Side-chain changes in a nanobody modelled against a bacterial ArsR-type domain

The surface covered by the nanobody was formed by helices and adjoining loops of a bacterial HTH arsR-type domain-containing protein, and it mixed small nonpolar side chains with polar and charged ones. All structures and outcomes were computed rather than measured, so experiments might show different effects on binding.

Target sequence: MPRQPQSPEPDEIELGAVLSALADPHRRRVVRALVHDVDASERSCTSFGLDLSKSTRSHHFKVLREAGLVRQVDRGNRSGVTLRRQDLDARFPGLLALIGDEDGD

Starting nanobody sequence: QVQLQESGGGLVQAGGSLRLSCAVSGIDGIIDNFYWYRQAPGKQRELVAIIYLNGYTAYADSAKGRFTISRDNTKNTVYLQMDNLKPEDTAVYYCNARYGGRSYWGQGTQVTVSS

In silico complex, binder last:
């Protein structure tokens, strides 16, 4: 029975995994949008303007979730995502501000 | 001993303005991040605005265009300018500050907006 980490605990979030997850510009776009949007409400995984297939989009959110950047909730016919802001601000002070301040070329 | 003191709350008519302040004492340095939260009766505490040390700010949708967060690092103080207030902004507002890997909370200040 294979075990895959669904999401790391806050003290298990690793910088290398976070940086690897953020290397992709689509994933950075998702995280940057979430950094800017401080609402506690989740956003649909389709609301980020990614021009990608469903399978490719699903892969990107899996990478973000497993790195500890987002929490994802399955709503049946759609998925919602929220930023793990408090965990990331605690673990890596300044990281989210750096991502948020990046110009979205 | 680190202490956060909010001030500037009160009763205001809809469409009015308030400026909240939160001063941090008992530290030797500069606060990393400041957050404003609010909690209406019977509701969960919600994040309203953030200001990071590098000046980056972010706001909840309900606050965008009406609220402005700012900070004065020489006084370790964060501010929330709240304009065009609405009855649904009625809540206890809390500041939160991150310093030295720890998070500190104020006791809150009541904001009440009447029509």
């Amino acid at each position: 029975m294979p075990r895959q980490p669904q999401s790391p605990e806050p003290d298990e979030i690793e910088l290398g995994a976070v940086l690897s997850a953020l290397a992709d510009p689509h994933r950075r776009r998702v995280v940057r949008a979430l950094v800017h949007d401080v609402d506690a409400s989740e956003r649909s995984c389709t609301s980020f303007g990614l021009d990608l297939s469903k399978s490719t989009r699903s892969h990107h959110f899996k990478v973000l979730r497993e790195a500890g950047l987002v929490r994802q909730v399955d709503r049946g016919n759609r998925s919602g995502v929220t930023l793990r802001r408090q965990d990331l601000d605690a673990r890596f002070p300044g990281l989210l501000a750096l991502i948020g301040d990046e110009d979205g070329d | 001993q680190v202490q956060l003191q909010e001030s500037g709350g009160g009763l205001v008519q809809a469409g009015g303005s308030l400026r909240l302040s939160c001063a941090v004492s008992g530290i030797d340095g500069i606060i990393d991040n400041f957050y404003w939260y609010r909690q209406a009766p019977g509701k969960q505490r919600e994040l309203v605005a953030i200001i990071y040390l590098n000046g980056y700010t972010a706001y909840a949708d309900s606050a965008k265009g009406r609220f402005t967060i700012s900070r004065d690092n020489t006084k370790n103080t964060v501010y929330l300018q709240m304009d065009n207030l609405k009855p649904e902004d009625t809540a206890v507002y809390y500041c939160n500050a991150r310093y030295g890997g720890r998070s500190y909370w104020g006791q809150g200040t009541q904001v009440t907006v009447s029509s």

Residues were numbered sequentially along each chain, without an antibody numbering scheme. Every change was made in the binder, and each variant was built on and compared with the best design so far.

The p.Tyr35Phe variant came out behind in the prediction. Tyr35 in the binder's CDR1 had hydrogen-bonded to target Asp89, and with phenylalanine the complex could not be modelled reliably. Since only the hydroxyl was removed, that bond probably mattered.

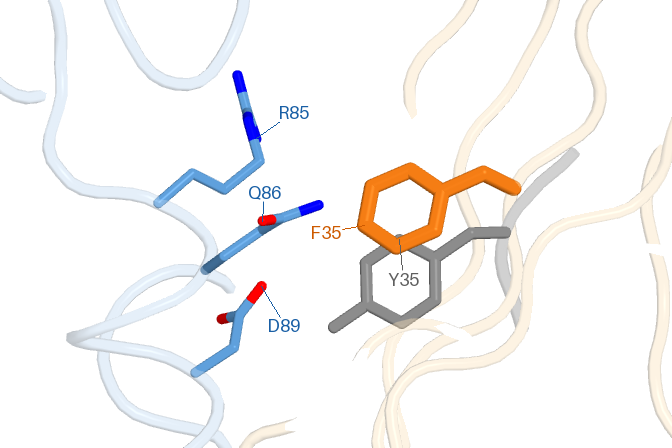
The p.Tyr35Phe change near target Arg85, Gln86 and Asp89, with the old side chain gray, the new one orange and target residues blue. These views use one predicted model apiece and draw its polar contacts as dashes; the text counts only contacts that most of the models share.

Predicted binding was weaker with p.Tyr56Gly. The CDR2 tyrosine had rested against target Val35, Ala97, Gly100 and Asp101. Glycine offered no side chain to cover this patch, which may explain why the binder's position became uncertain.

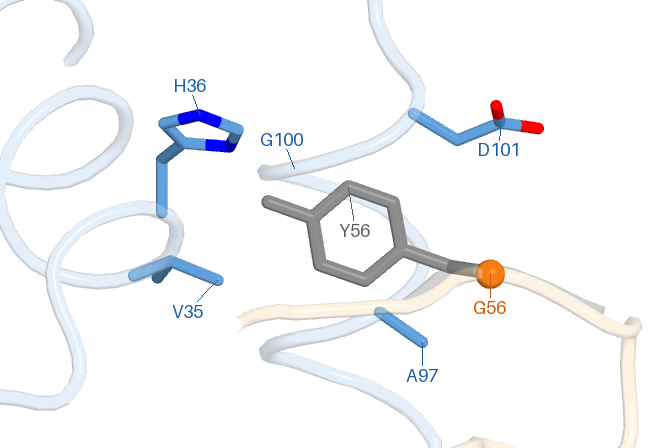
The p.Tyr56Gly variant laid onto the earlier pose, with target Val35, His36, Ala97, Gly100 and Asp101.

The p.Tyr56Asn change was predicted to be deleterious, and no dependable binding arrangement emerged. A short, polar amide was presumably a poor substitute for the ring's nonpolar contact with the same patch.

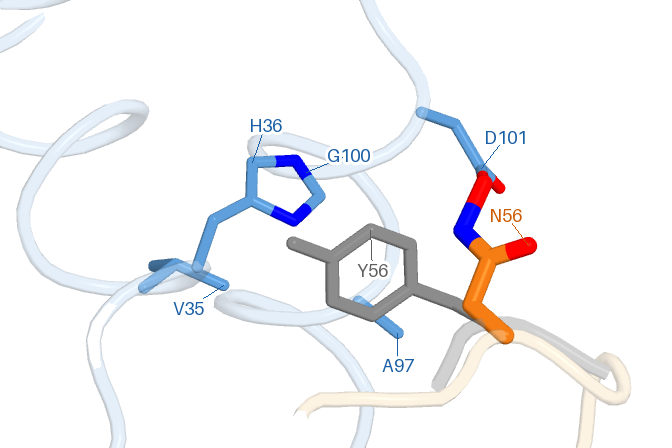
The p.Tyr56Asn change beside target Val35, His36, Ala97, Gly100 and Asp101.

With p.Ala58Leu, predicted binding was much stronger. Alanine in CDR2 had only grazed target Val35, His36 and Val38, whereas leucine lay against Val35 and His36, probably filling space beside their nonpolar faces. Binder Asp32 also gained contact with target Pro93, and binder Tyr56 a hydrogen bond to the Gly100 backbone, while binder Ile50 and Tyr56 lost contact with Val38 and Val35, respectively. Leu58 was carried forward.

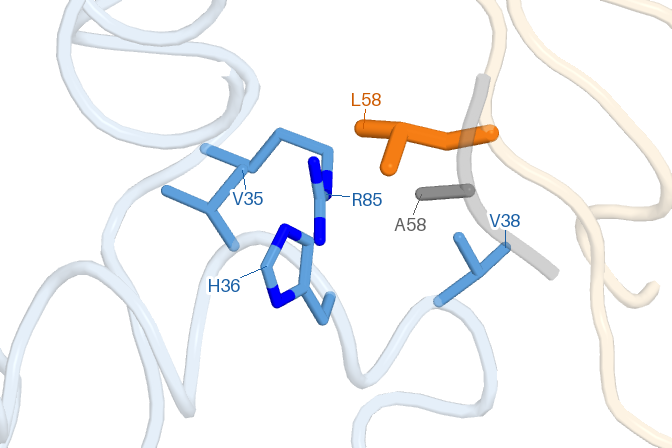
The p.Ala58Leu change among target Val35, His36, Val38 and Arg85.

The p.Asn33Tyr variant came out far behind in the prediction. Asn33 in CDR1 had lain at the fringe of target Asp89, and the model could not place the variant with confidence. The large ring may have crowded this edge, although the contacts did not establish that.

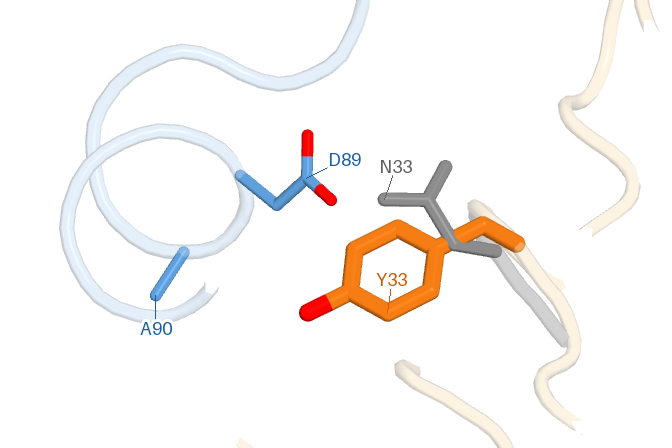
The p.Asn33Tyr change near target Asp89 and Ala90.

For p.Tyr56Ile+p.Arg98Phe, the predicted effect was strongly negative. Binder Tyr56 had been hydrogen-bonding to target His36 and the Gly100 backbone, while Arg98 in CDR3 had lain against target Asp89 and Ala90. Both replacements removed hydrogen-bonding groups, and phenylalanine also removed a positive charge beside an aspartate. The complex was poorly defined, and neither change could be blamed separately.

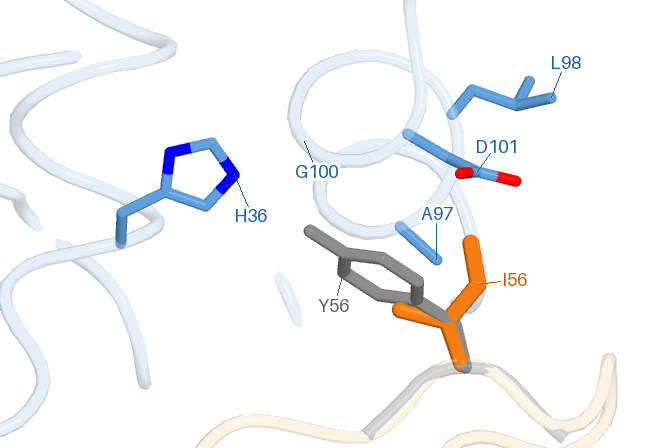
The p.Tyr56Ile change, with the variant laid onto the earlier pose, near target His36, Ala97, Leu98, Gly100 and Asp101.

The p.Tyr52Thr variant was predicted to bind much more weakly. Tyr52 in CDR2 had hydrogen-bonded to target Asp89 and leaned on both Asp89 and Ala97. Threonine kept a hydroxyl but probably lacked the reach for either role, and the binder found no reliable placement.

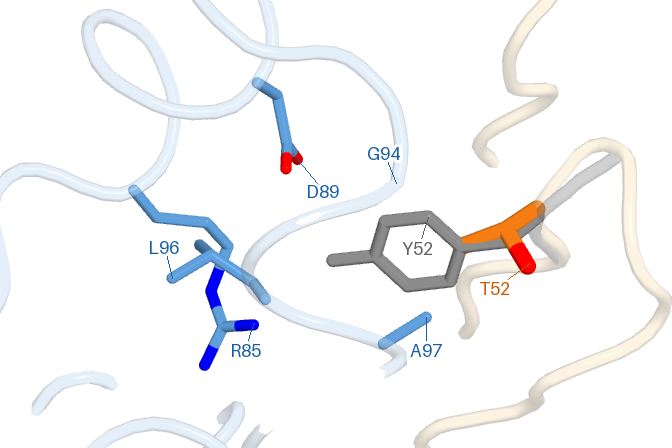
The p.Tyr52Thr variant laid onto the earlier pose, with target Arg85, Asp89, Gly94, Leu96 and Ala97.

Predicted binding was far weaker with p.Ile50Val. Ile50 in CDR2 had pressed against target Arg85, whose side chain has a nonpolar stem. Losing a single methylene left the docking uncertain, suggesting a close fit at this spot.

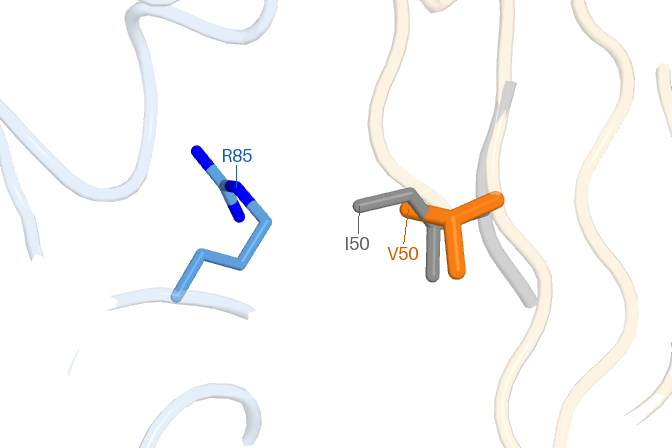
The p.Ile50Val change beside target Arg85.

The p.Tyr56His change was predicted to be strongly deleterious, with no well-defined complex. The smaller, more polar ring perhaps reproduced neither tyrosine's hydrogen bonds to target His36 and Gly100 nor its nonpolar cover of Ala97.

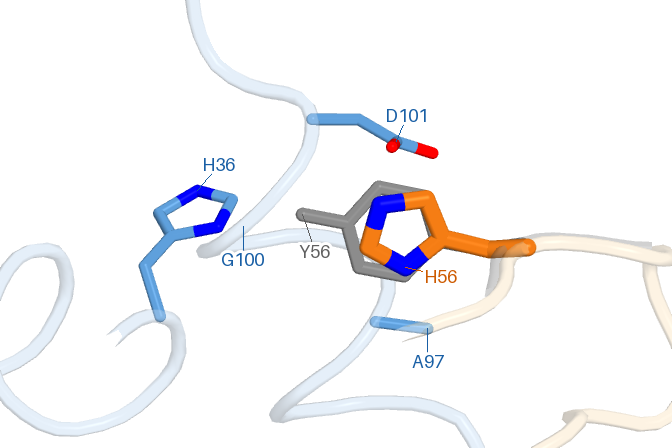
The p.Tyr56His change near target His36, Ala97, Gly100 and Asp101.

For p.Tyr59Trp, the predicted effect was strongly negative. Tyr59 in CDR2 had made only glancing contact with target Val38, yet the tryptophan variant could not be docked reliably. So marginal a contact did not explain the loss.

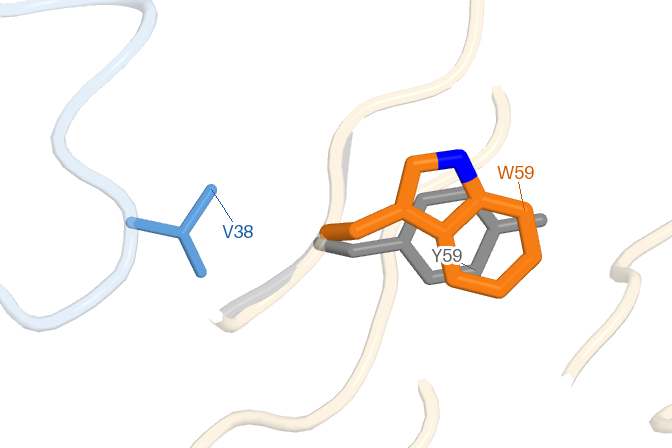
The p.Tyr59Trp change near target Val38.

The p.Ser103Glu variant came out ahead in the prediction. Ser103 in CDR3 had no persistent contact with the target, and the longer, acidic glutamate just brushed target Gln86. This left the gain largely unexplained, but Glu103 was retained.

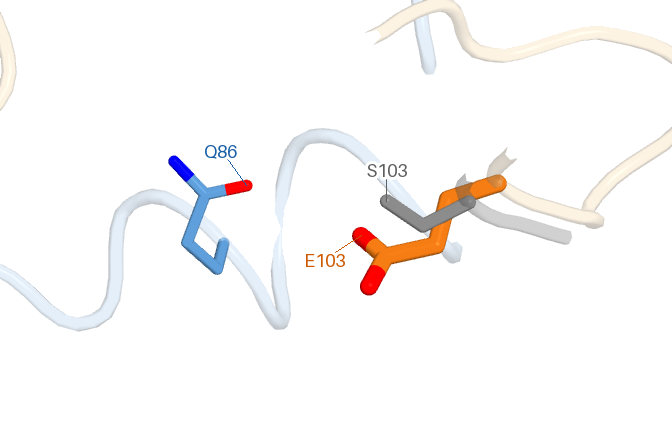
The p.Ser103Glu change near target Gln86.

The p.Tyr52Gln+p.Arg98Lys variant was predicted to bind far more weakly. Binder Tyr52 had engaged target Asp89 and Ala97, while binder Arg98 had hydrogen-bonded to both the side chain and backbone of target Gln86. The replacements remained polar but lacked the flat ring and guanidinium group. No trustworthy arrangement was found, and this variant could not apportion the loss between them.

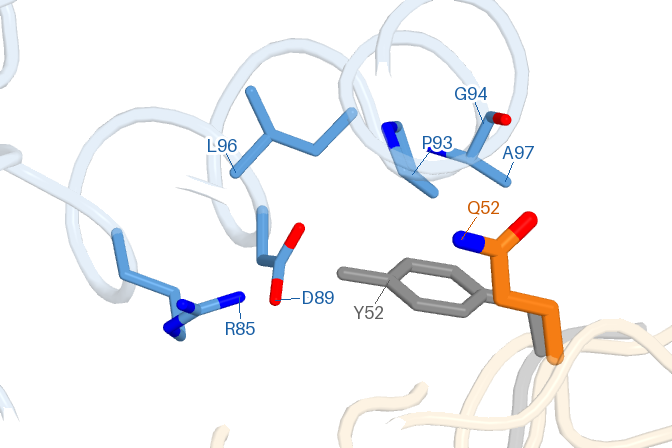
The p.Tyr52Gln change, with the variant laid onto the earlier pose, near target Arg85, Asp89, Pro93, Gly94, Leu96 and Ala97.

With p.Tyr56Ser, predicted binding was much weaker. Serine formed a hydrogen bond to target Asp101 but gave up tyrosine's contacts with His36, Ala97 and Gly100. The new bond apparently could not make up for leaving that surface uncovered.

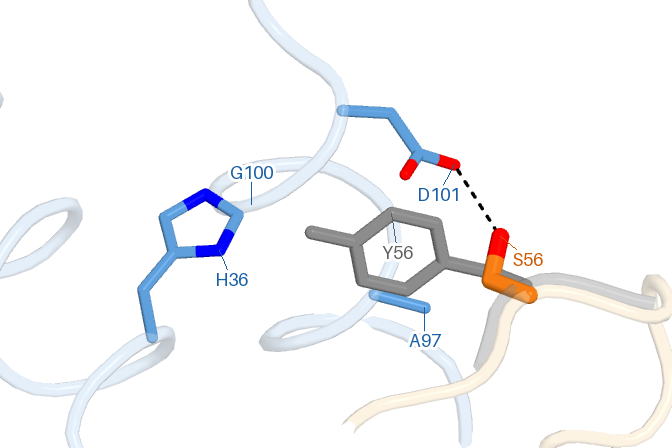
The p.Tyr56Ser change beside target His36, Ala97, Gly100 and Asp101.

The p.Asn33Val+p.Tyr56Leu pair was predicted to be beneficial. Binder Asn33 had by then been hydrogen-bonding to the backbone of target Pro93, whereas valine merely skirted Asp89. Leu56 lost tyrosine's hydrogen bonds but stayed against target Ala97 and Gly100, suggesting that suitably shaped nonpolar bulk could serve there. Elsewhere, binder Tyr35 gained contact with target Gln86, binder Tyr52 a hydrogen bond to target Arg85, and binder Asp61 contact with target Asp39. Both changes were carried forward, and neither could be credited alone.

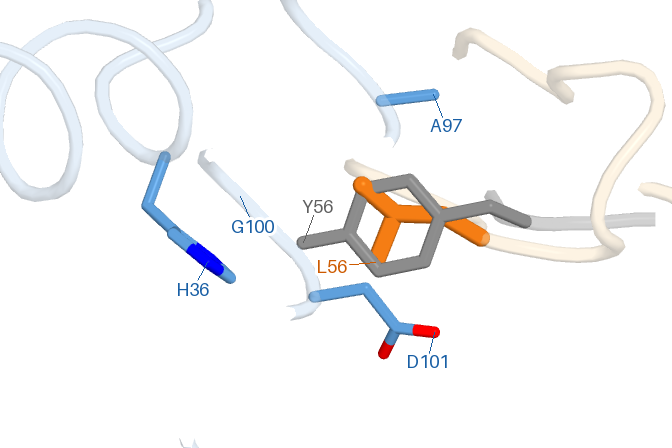
The p.Tyr56Leu change beside target His36, Ala97, Gly100 and Asp101.

The p.Leu58Val variant came out behind in the prediction. Valine kept contact with target His36 but exchanged Val35 for Val38, which binder Ile50 also touched again. Together with the alanine comparison, this suggested that leucine's reach to Val35 was worth more than contact with Val38.

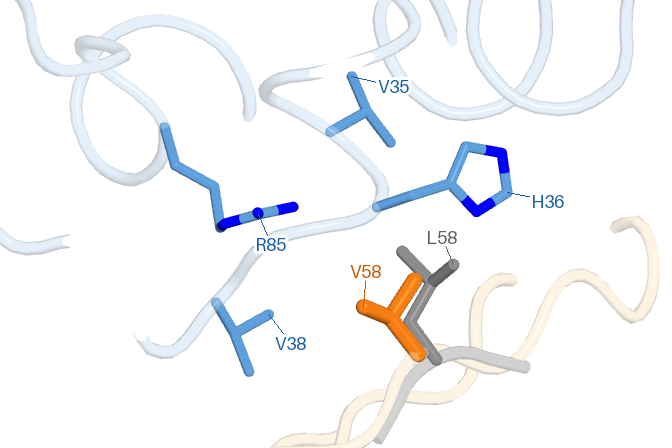
The p.Leu58Val change among target Val35, His36, Val38 and Arg85.

On its own, p.Arg98Lys had a negative predicted effect. Lysine preserved the charge, a hydrogen bond to target Gln86 and contact with Asp89 and Ala90, and it also lay against Gln86. Binder Tyr35 gained contact with target Arg85, while binder Asp61 lost its close contact with target Asp39. These modest shifts gave no clear explanation, though arginine's broader guanidinium may have fitted better.

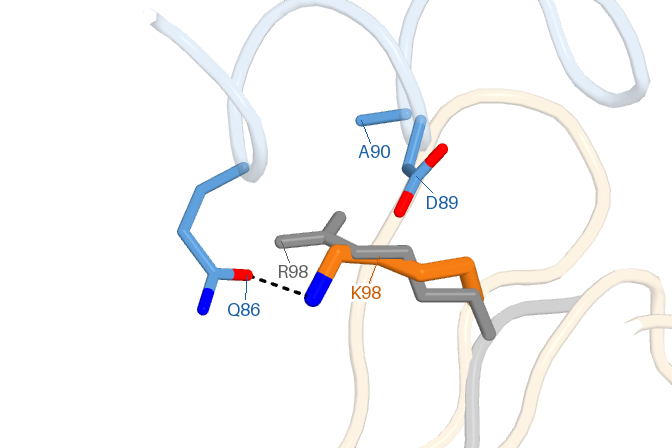
The p.Arg98Lys change near target Gln86, Asp89 and Ala90.

The best design overall carried p.Asn33Val+p.Tyr56Leu+p.Ala58Leu+p.Ser103Glu. It came out far ahead of the starting nanobody in the prediction, and its interface was modelled with confidence.

Final nanobody sequence: QVQLQESGGGLVQAGGSLRLSCAVSGIDGIIDVFYWYRQAPGKQRELVAIIYLNGLTLYADSAKGRFTISRDNTKNTVYLQMDNLKPEDTAVYYCNARYGGREYWGQGTQVTVSS

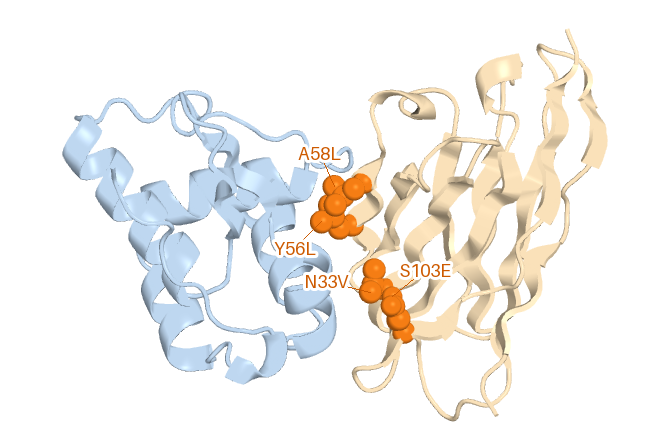
The whole final complex, with the target pale blue, the binder pale orange and side chains differing from the start shown as orange spheres.

Taken together, the predictions favored a polar centre around target Arg85, Gln86 and Asp89, served by binder Tyr35, Tyr52 and Arg98, with Ile50 fitted against Arg85. Beside it they favored nonpolar cover, with Leu58 on target Val35 and His36, and Leu56, in combination with Val33, on target Ala97 and Gly100. Glu103 was also preferred, for unclear reasons. Further contacts went untested: binder Tyr37 with target Gln86, Leu47 with Val38, Asp32 with Pro93, Asn54 with the Ala97 backbone, and Asp61 with Asp39, despite their like charges. The predictions argued against removing the binder's Tyr35 hydroxyl, shortening its side chains at 50, 52, 58 or 98, placing glycine, serine, asparagine or histidine at 56, and introducing larger rings at 33 or 59.